Q: The target is a DUF3820 family protein from Flavobacteriaceae.

Target sequence: MYNQHHKGKLLELAHYKMPFGKYKGRYLVDLPIAYLVWFRQKGYPPGKLGEHMQTMLDVKSDGLEPLIRKLQKEFPL

Starting nanobody binder, numbered sequentially along the chain: QVQLQESGGGLVQAGGSLRLSCAASGSNSRISFLTWYRQAPGKQREWVATMILSISFDYASSVEGRFTLSRDNAKNTVYLQMNSLKPEDTAVYYCNLEKRRAHYWGQGTQVTVSS

The predicted pose of the binder on its target:
């Protein structure tokens, strides 16, 4: 019902990994919220990484982590 | 506490258009998981469309191609643009905001489509 037509974009977010820094290799959903807030304050990276980090902060702020983890479980890479 | 207000309903002739609004206000009211439902007299409530995180948009098959979700983040408002309206679209339209495990409902807005 929900997200069936757009699951590609949500799946991309769900499987996106941090490419550098202290949490290199971790899924964005596994980053501490404080780390994402730090990037909001200092400036997100350009491009797709920055867009996904902004969306992931929204995910964590709005309590939608279970949706992301469900997508990871149901549609593993 | 979150409050939702629908608006934009009314009477329109078949083939016409309406744009419904669902505005959220109150503490912690940011829209991230919003669904439109509708209910005609004597019928069960029907799912119409869902928006998740402004990146996932789903529509019931009966409205796909005619209805479009959009949002205005500055106004914390989601819109349902309804085109090519049919008498079968006549209903009270409700928006529902899901925050964590809680559901918040508006009072609804009446849409009446005449032949």
């Amino acid at each position: 019902m929900y997200n069936q037509h757009h699951k590609g974009k949500l799946l991309e977010l769900a499987h996106y990994k941090m490419p550098f820094g202290k949490y290199k290799g971790r899924y964005l959903v596994d980053l501490p919220i404080a780390y994402l807030v730090w990037f909001r304050q200092k400036g997100y990276p350009p491009g797709k990484l920055g867009e996904h980090m902004q969306t992931m902060l929204d995910v964590k702020s709005d309590g939608l982590e279970p949706l992301i983890r469900k997508l990871q479980k149901e549609f593993p890479l | 506490q979150v409050q939702l207000q629908e608006s934009g309903g009314g009477l329109v002739q078949a083939g016409g258009s309406l744009r419904l609004s669902c505005a959220a206000s109150g503490s912690n009211s940011r829209i991230s998981f919003l669904t439109w439902y509708r209910q005609a007299p004597g019928k069960q409530r029907e799912w119409v469309a869902t928006m998740i995180l402004s990146i996932s948009f789903d529509y019931a098959s009966s409205v796909e191609g005619r209805f479009t979700l959009s949002r205005d983040n500055a106004k914390n408002t989601v819109y349902l643009q309804m085109n090519s309206l049919k008498p079968e679209d006549t209903a009270v339209y409700y928006c529902n905001l899901e925050k964590r495990r809680a559901h918040y409902w508006g009072q609804g807005t009446q849409v009446t489509v005449s032949s």

All structures and effects on binding here are computed, and none has been tested experimentally.

Is S to N at binder position 32 predicted to be deleterious to binding?

A: No, it is predicted to be advantageous. In CDR1, serine touches and hydrogen-bonds to target D62. The longer asparagine keeps both interactions and also reaches target D58, while binder R100 settles against D62. The amide appears to suit this acidic patch, and the design becomes the reference.

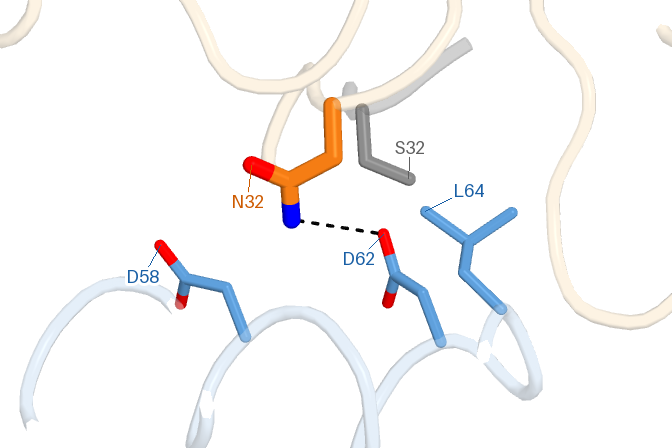
S to N at position 32 near target D58, D62 and L64, with the old side chain gray, the new one orange and target residues blue. The close-ups each come from a single predicted structure, whose polar contacts are dashed; the text counts only contacts that most of the models share.

Q: Might the variant with L to Y at position 53 be expected to bind more poorly?

A: Yes, much poorer binding is expected. This CDR2 leucine nestles against target T55, V59 and L64, whereas the tyrosine design has no reliable placement on the target. The ring may be too large for this mostly nonpolar spot. Leucine stays.

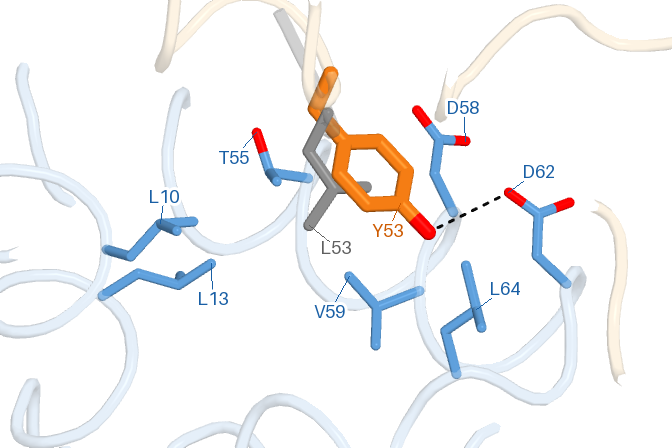
L to Y at position 53, with target T55, V59 and L64.

Q: Gain, loss or no change from R to F at position 30?

A: A predicted loss. The CDR1 arginine lies against target D58 and forms a salt bridge with it. Phenylalanine only grazes target D58 and D62, and a greasy ring is probably a poor neighbor for these acids. Arginine stays.

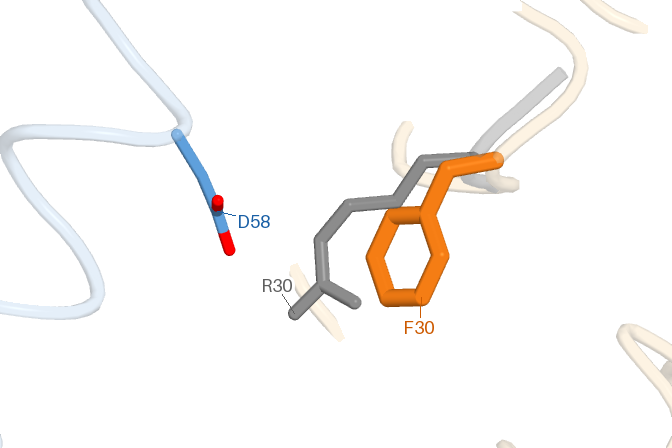
R to F at position 30, beside target D58.

Q: Are F to L at position 33 and I to L at position 55, together, deleterious in the model?

A: No, the pair is predicted to help. In CDR1, the change at 33 reduces contact with target L64 to a light touch. In CDR2, leucine 55 keeps isoleucine's contacts with target K9 and L10 and adds L13. That wider nonpolar contact may contribute, but neither mutation can be credited alone. Both enter the reference.

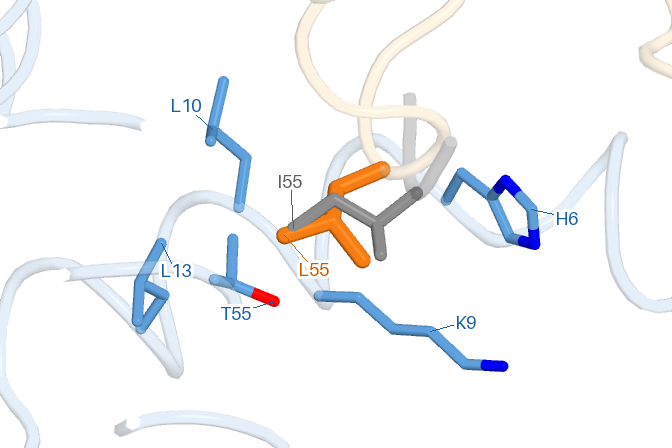
I to L at position 55, with target K9, L10 and L13.

Q: Might R to G at position 101 be expected to weaken binding?

A: No, this design should bind better. Neither residue at this CDR3 position makes lasting contact with the target, so the contacts do not explain the gain. Glycine is carried forward.

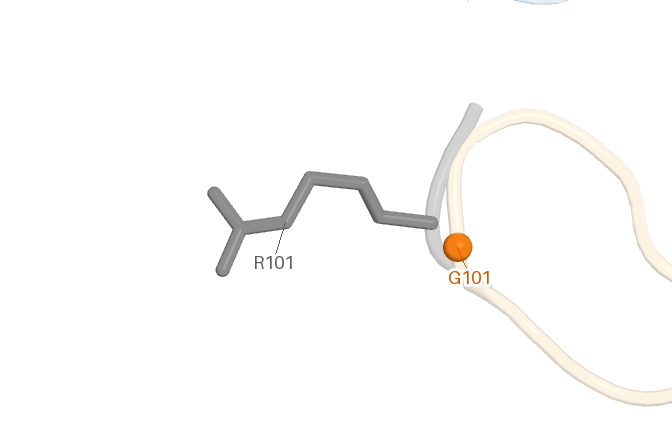
R to G at position 101, with no target residue close enough to draw.

Q: Gain, loss or no change from R to G at position 30?

A: Essentially no predicted change. The salt bridge to target D58 disappears and glycine just brushes target D62, while binder K99 now rests against D62. The bridge therefore seems dispensable, suggesting that phenylalanine's trouble lies in the ring itself. The reference keeps arginine.

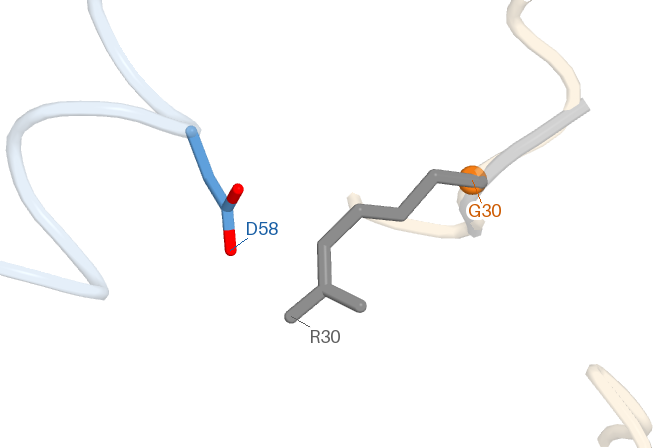
R to G at position 30, beside target D58.

Q: Is L to W at position 53 predicted to be deleterious?

A: Yes, severely so. Leucine's fit against target T55, V59 and L64 gives way to a complex that cannot be modeled with confidence. As with tyrosine, a bulky aromatic probably overfills the space, and leucine is retained.

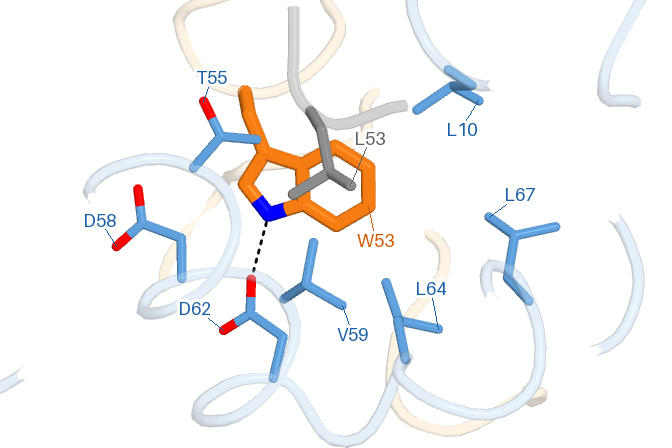
L to W at position 53, with target T55, V59 and L64.

Q: Might the variant with A to V at position 102 be expected to bind more poorly?

A: No, predicted binding is similar. This CDR3 position has no consistent target contact with either side chain, so the extra methyl groups have no evident partner. Alanine remains.

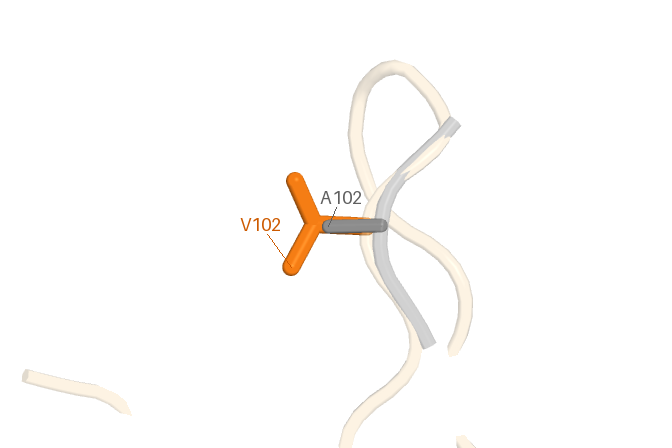
A to V at position 102, with no target residue close enough to draw.

Q: Gain, loss or no change from I to K at position 52?

A: A large predicted loss. The CDR2 isoleucine sits against target L10 and L67. With lysine, the binder adopts a different pose, in which this residue meets target L64 and L67 instead. A charge is likely unwelcome among these leucines, and isoleucine is kept.

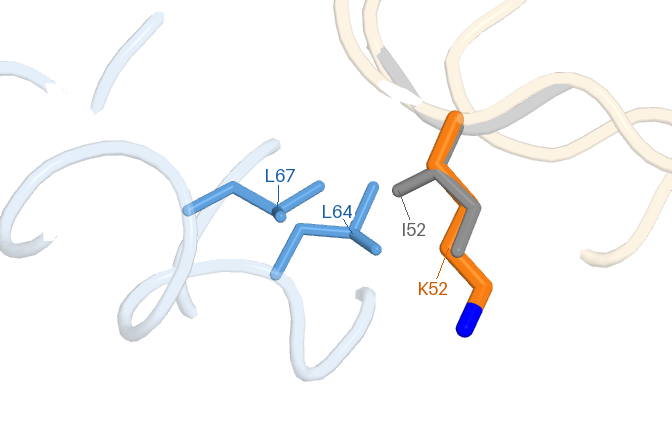
I to K at position 52 near target L64 and L67, with the old binder laid onto the new pose.

Q: Is combining R to Y at position 30 with L to V at position 53 deleterious in the model?

A: Yes, predicted binding falls sharply. The reference has arginine paired with target D58 and leucine against target T55, V59 and L64, but this design finds no dependable pose. Tyrosine may suit the acidic patch poorly, and valine may be too short. Their effects cannot be separated, and neither is kept.

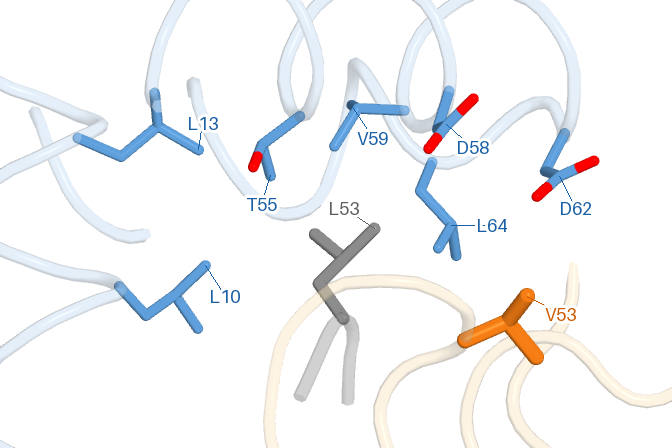
L to V at position 53, with target T55, V59 and L64.

Q: Might L to P at position 53 be expected to weaken binding?

A: Yes, far weaker binding is expected, and the modeled placement is again uncertain. Proline lacks leucine's reach toward target T55, V59 and L64, and it constrains the backbone. The position seems to need a particular shape, so leucine stays.

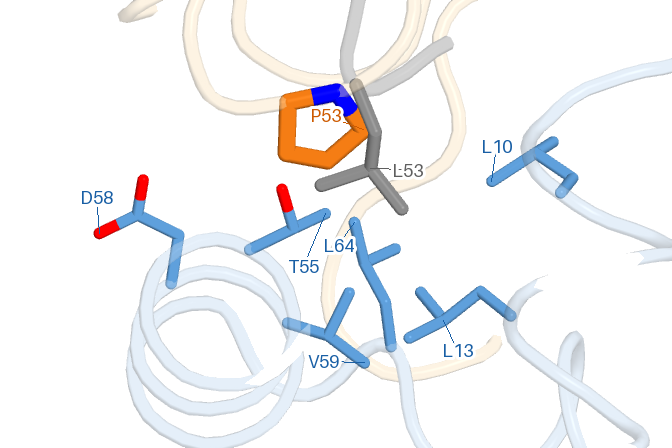
L to P at position 53, with target T55, V59 and L64.

Q: Gain, loss or no change from L to D at position 55?

A: A heavy predicted loss. Aspartate still touches target K9 and forms a salt bridge with it, but gives up leucine's contacts with target L10 and L13. The charge pair apparently cannot replace that hydrophobic packing. The reference is unchanged.

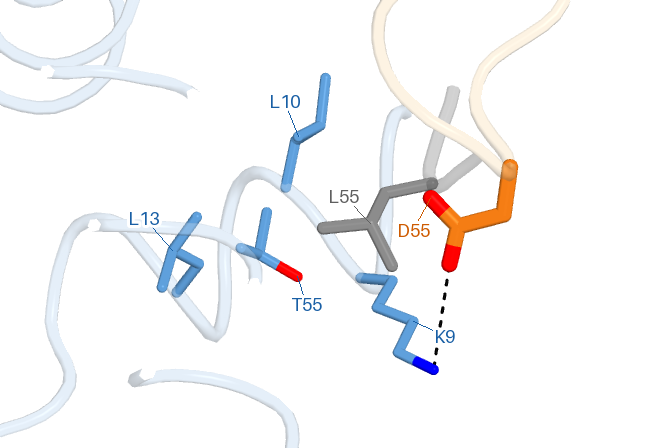
L to D at position 55, with target K9, L10 and L13.

Q: Is R to E at position 100 predicted to be deleterious?

A: Yes, it is expected to weaken binding. Both residues at this CDR3 position lie against target D62 and share a backbone-to-backbone hydrogen bond with it. Glutamate loses arginine's hydrogen bond to the backbone of target S61 and brings negative charge near D62. Arginine stays.

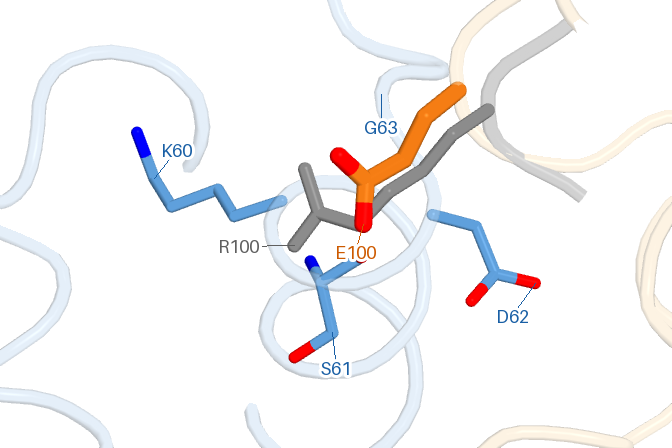
R to E at position 100, with target S61, D62 and G63.

Q: Might the variant with S to I at position 56 and D to H at position 58 be expected to bind more poorly?

A: Yes, it should bind much more poorly. In CDR2, isoleucine 56 keeps serine's contact with target L10 and adds target Y2, but loses the hydrogen bond to the backbone of target H6. Binder D58 only skims H6, whereas histidine lies against target M1 and Y2 and hydrogen-bonds to their backbone.

Elsewhere, binder L53, F57 and K99 gain contact with target D58, H6 and D62, respectively, while binder I52 loses target L67 and binder L55 loses target L13. Those hydrophobic losses may outweigh the additions, though neither mutation can be singled out. Both are dropped.

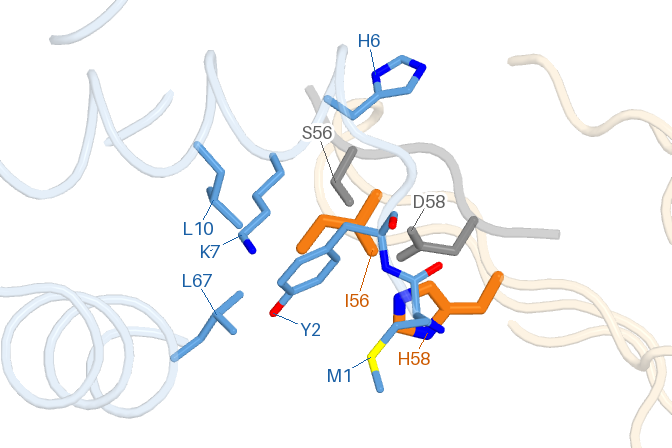
S to I at position 56 and D to H at position 58, with target M1, Y2, H6 and L10.

Q: Gain, loss or no change from F to L at position 57?

A: A loss is predicted. Both side chains at this CDR2 position make only glancing contact with target H6, which leaves the result unexplained. Phenylalanine remains.

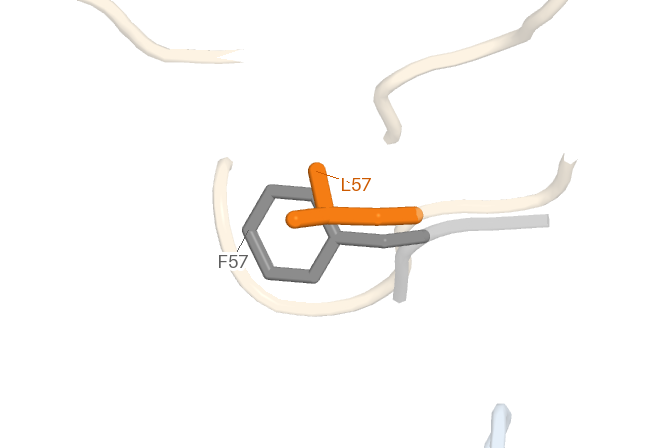
F to L at position 57, with no target residue close enough to draw.

Q: Is S to G at position 54 deleterious in the model?

A: No, it is predicted to be advantageous. Neither residue contacts the target steadily. Glycine might let CDR2 turn more easily between binder L53 and L55, though the contacts give no evidence for this. The design becomes the reference.

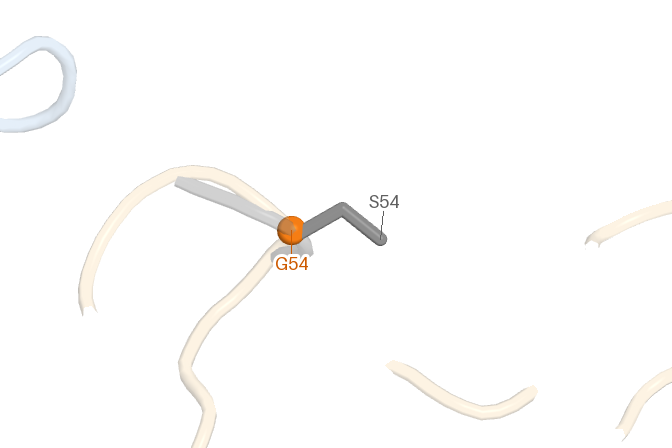
S to G at position 54, with no target residue close enough to draw.

Q: Might R to M at position 100 be expected to weaken binding?

A: No, binding should be similar. Methionine loses the hydrogen bond to the backbone of target S61, keeps the packing and backbone bond with target D62, and adds contact with target G63. Positive charge thus seems optional, and glutamate's penalty may come from repulsion. The reference keeps arginine.

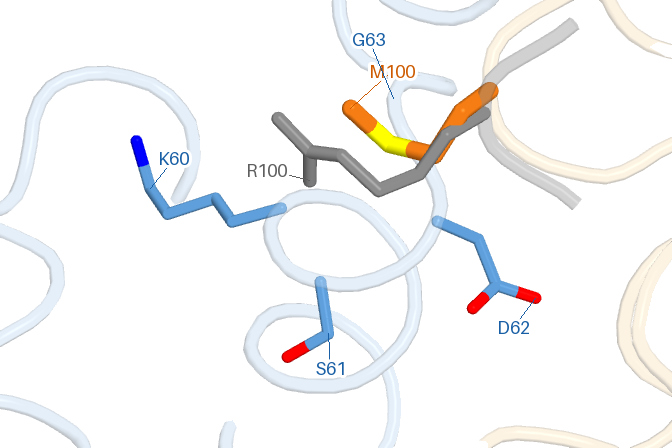
R to M at position 100, with target S61, D62 and G63.

Q: Gain, loss or no change from L to T at position 55?

A: A large predicted loss. Threonine touches target K9 but misses target L10 and L13, although binder L53 picks up L10. Like aspartate, it is probably too short and polar for this surface. Leucine stays.

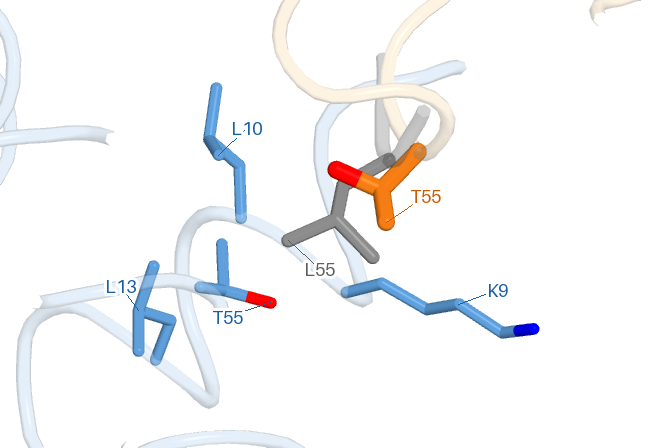
L to T at position 55, with target K9, L10 and L13.

Q: Which design is best overall?

A: The reference carrying N32, L33, G54, L55 and G101. It is predicted to bind far better than the starting nanobody, with a confidently modeled interface.

Its sequence: QVQLQESGGGLVQAGGSLRLSCAASGSNSRINLLTWYRQAPGKQREWVATMILGLSFDYASSVEGRFTLSRDNAKNTVYLQMNSLKPEDTAVYYCNLEKRGAHYWGQGTQVTVSS

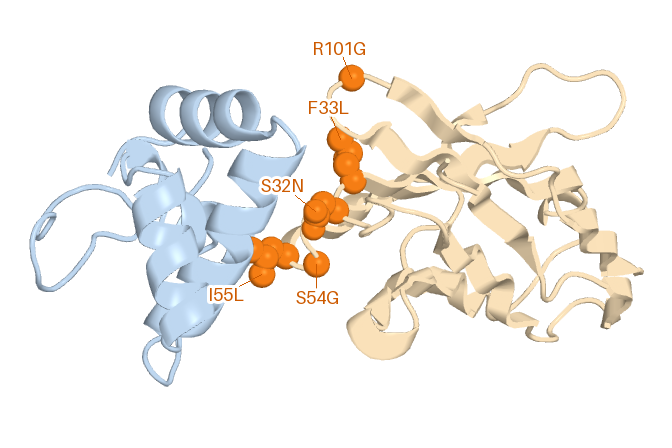
The final complex, with the target pale blue, the binder pale orange and side chains that differ from the start as orange spheres.

Q: What does this target want from a binder?

A: The predictions favor aliphatic side chains in CDR2 against the target's helices: binder I52 on target L10 and L67, binder L53 on target T55, V59 and L64, and binder L55 on target K9, L10 and L13. Binder S56 also touches target L10. Phenylalanine is preferred to leucine at binder 57, and glycine is favored at 54 and 101 without steady contact.

Along the target's acidic patch, they favor binder N32 against target D58 and D62, with binder K99 forming a salt bridge to D62 and the backbone of binder 100 hydrogen-bonding to it. Arginine suits binder positions 30 and 100, but glycine and methionine, respectively, do about as well.

They disfavor lysine at binder 52, aromatics or proline at 53, short polar residues at 55, phenylalanine at 30 and glutamate at 100. Above all, the models favor preserving the hydrophobic fit of CDR2, even when a mutation offers a new salt bridge or hydrogen bond.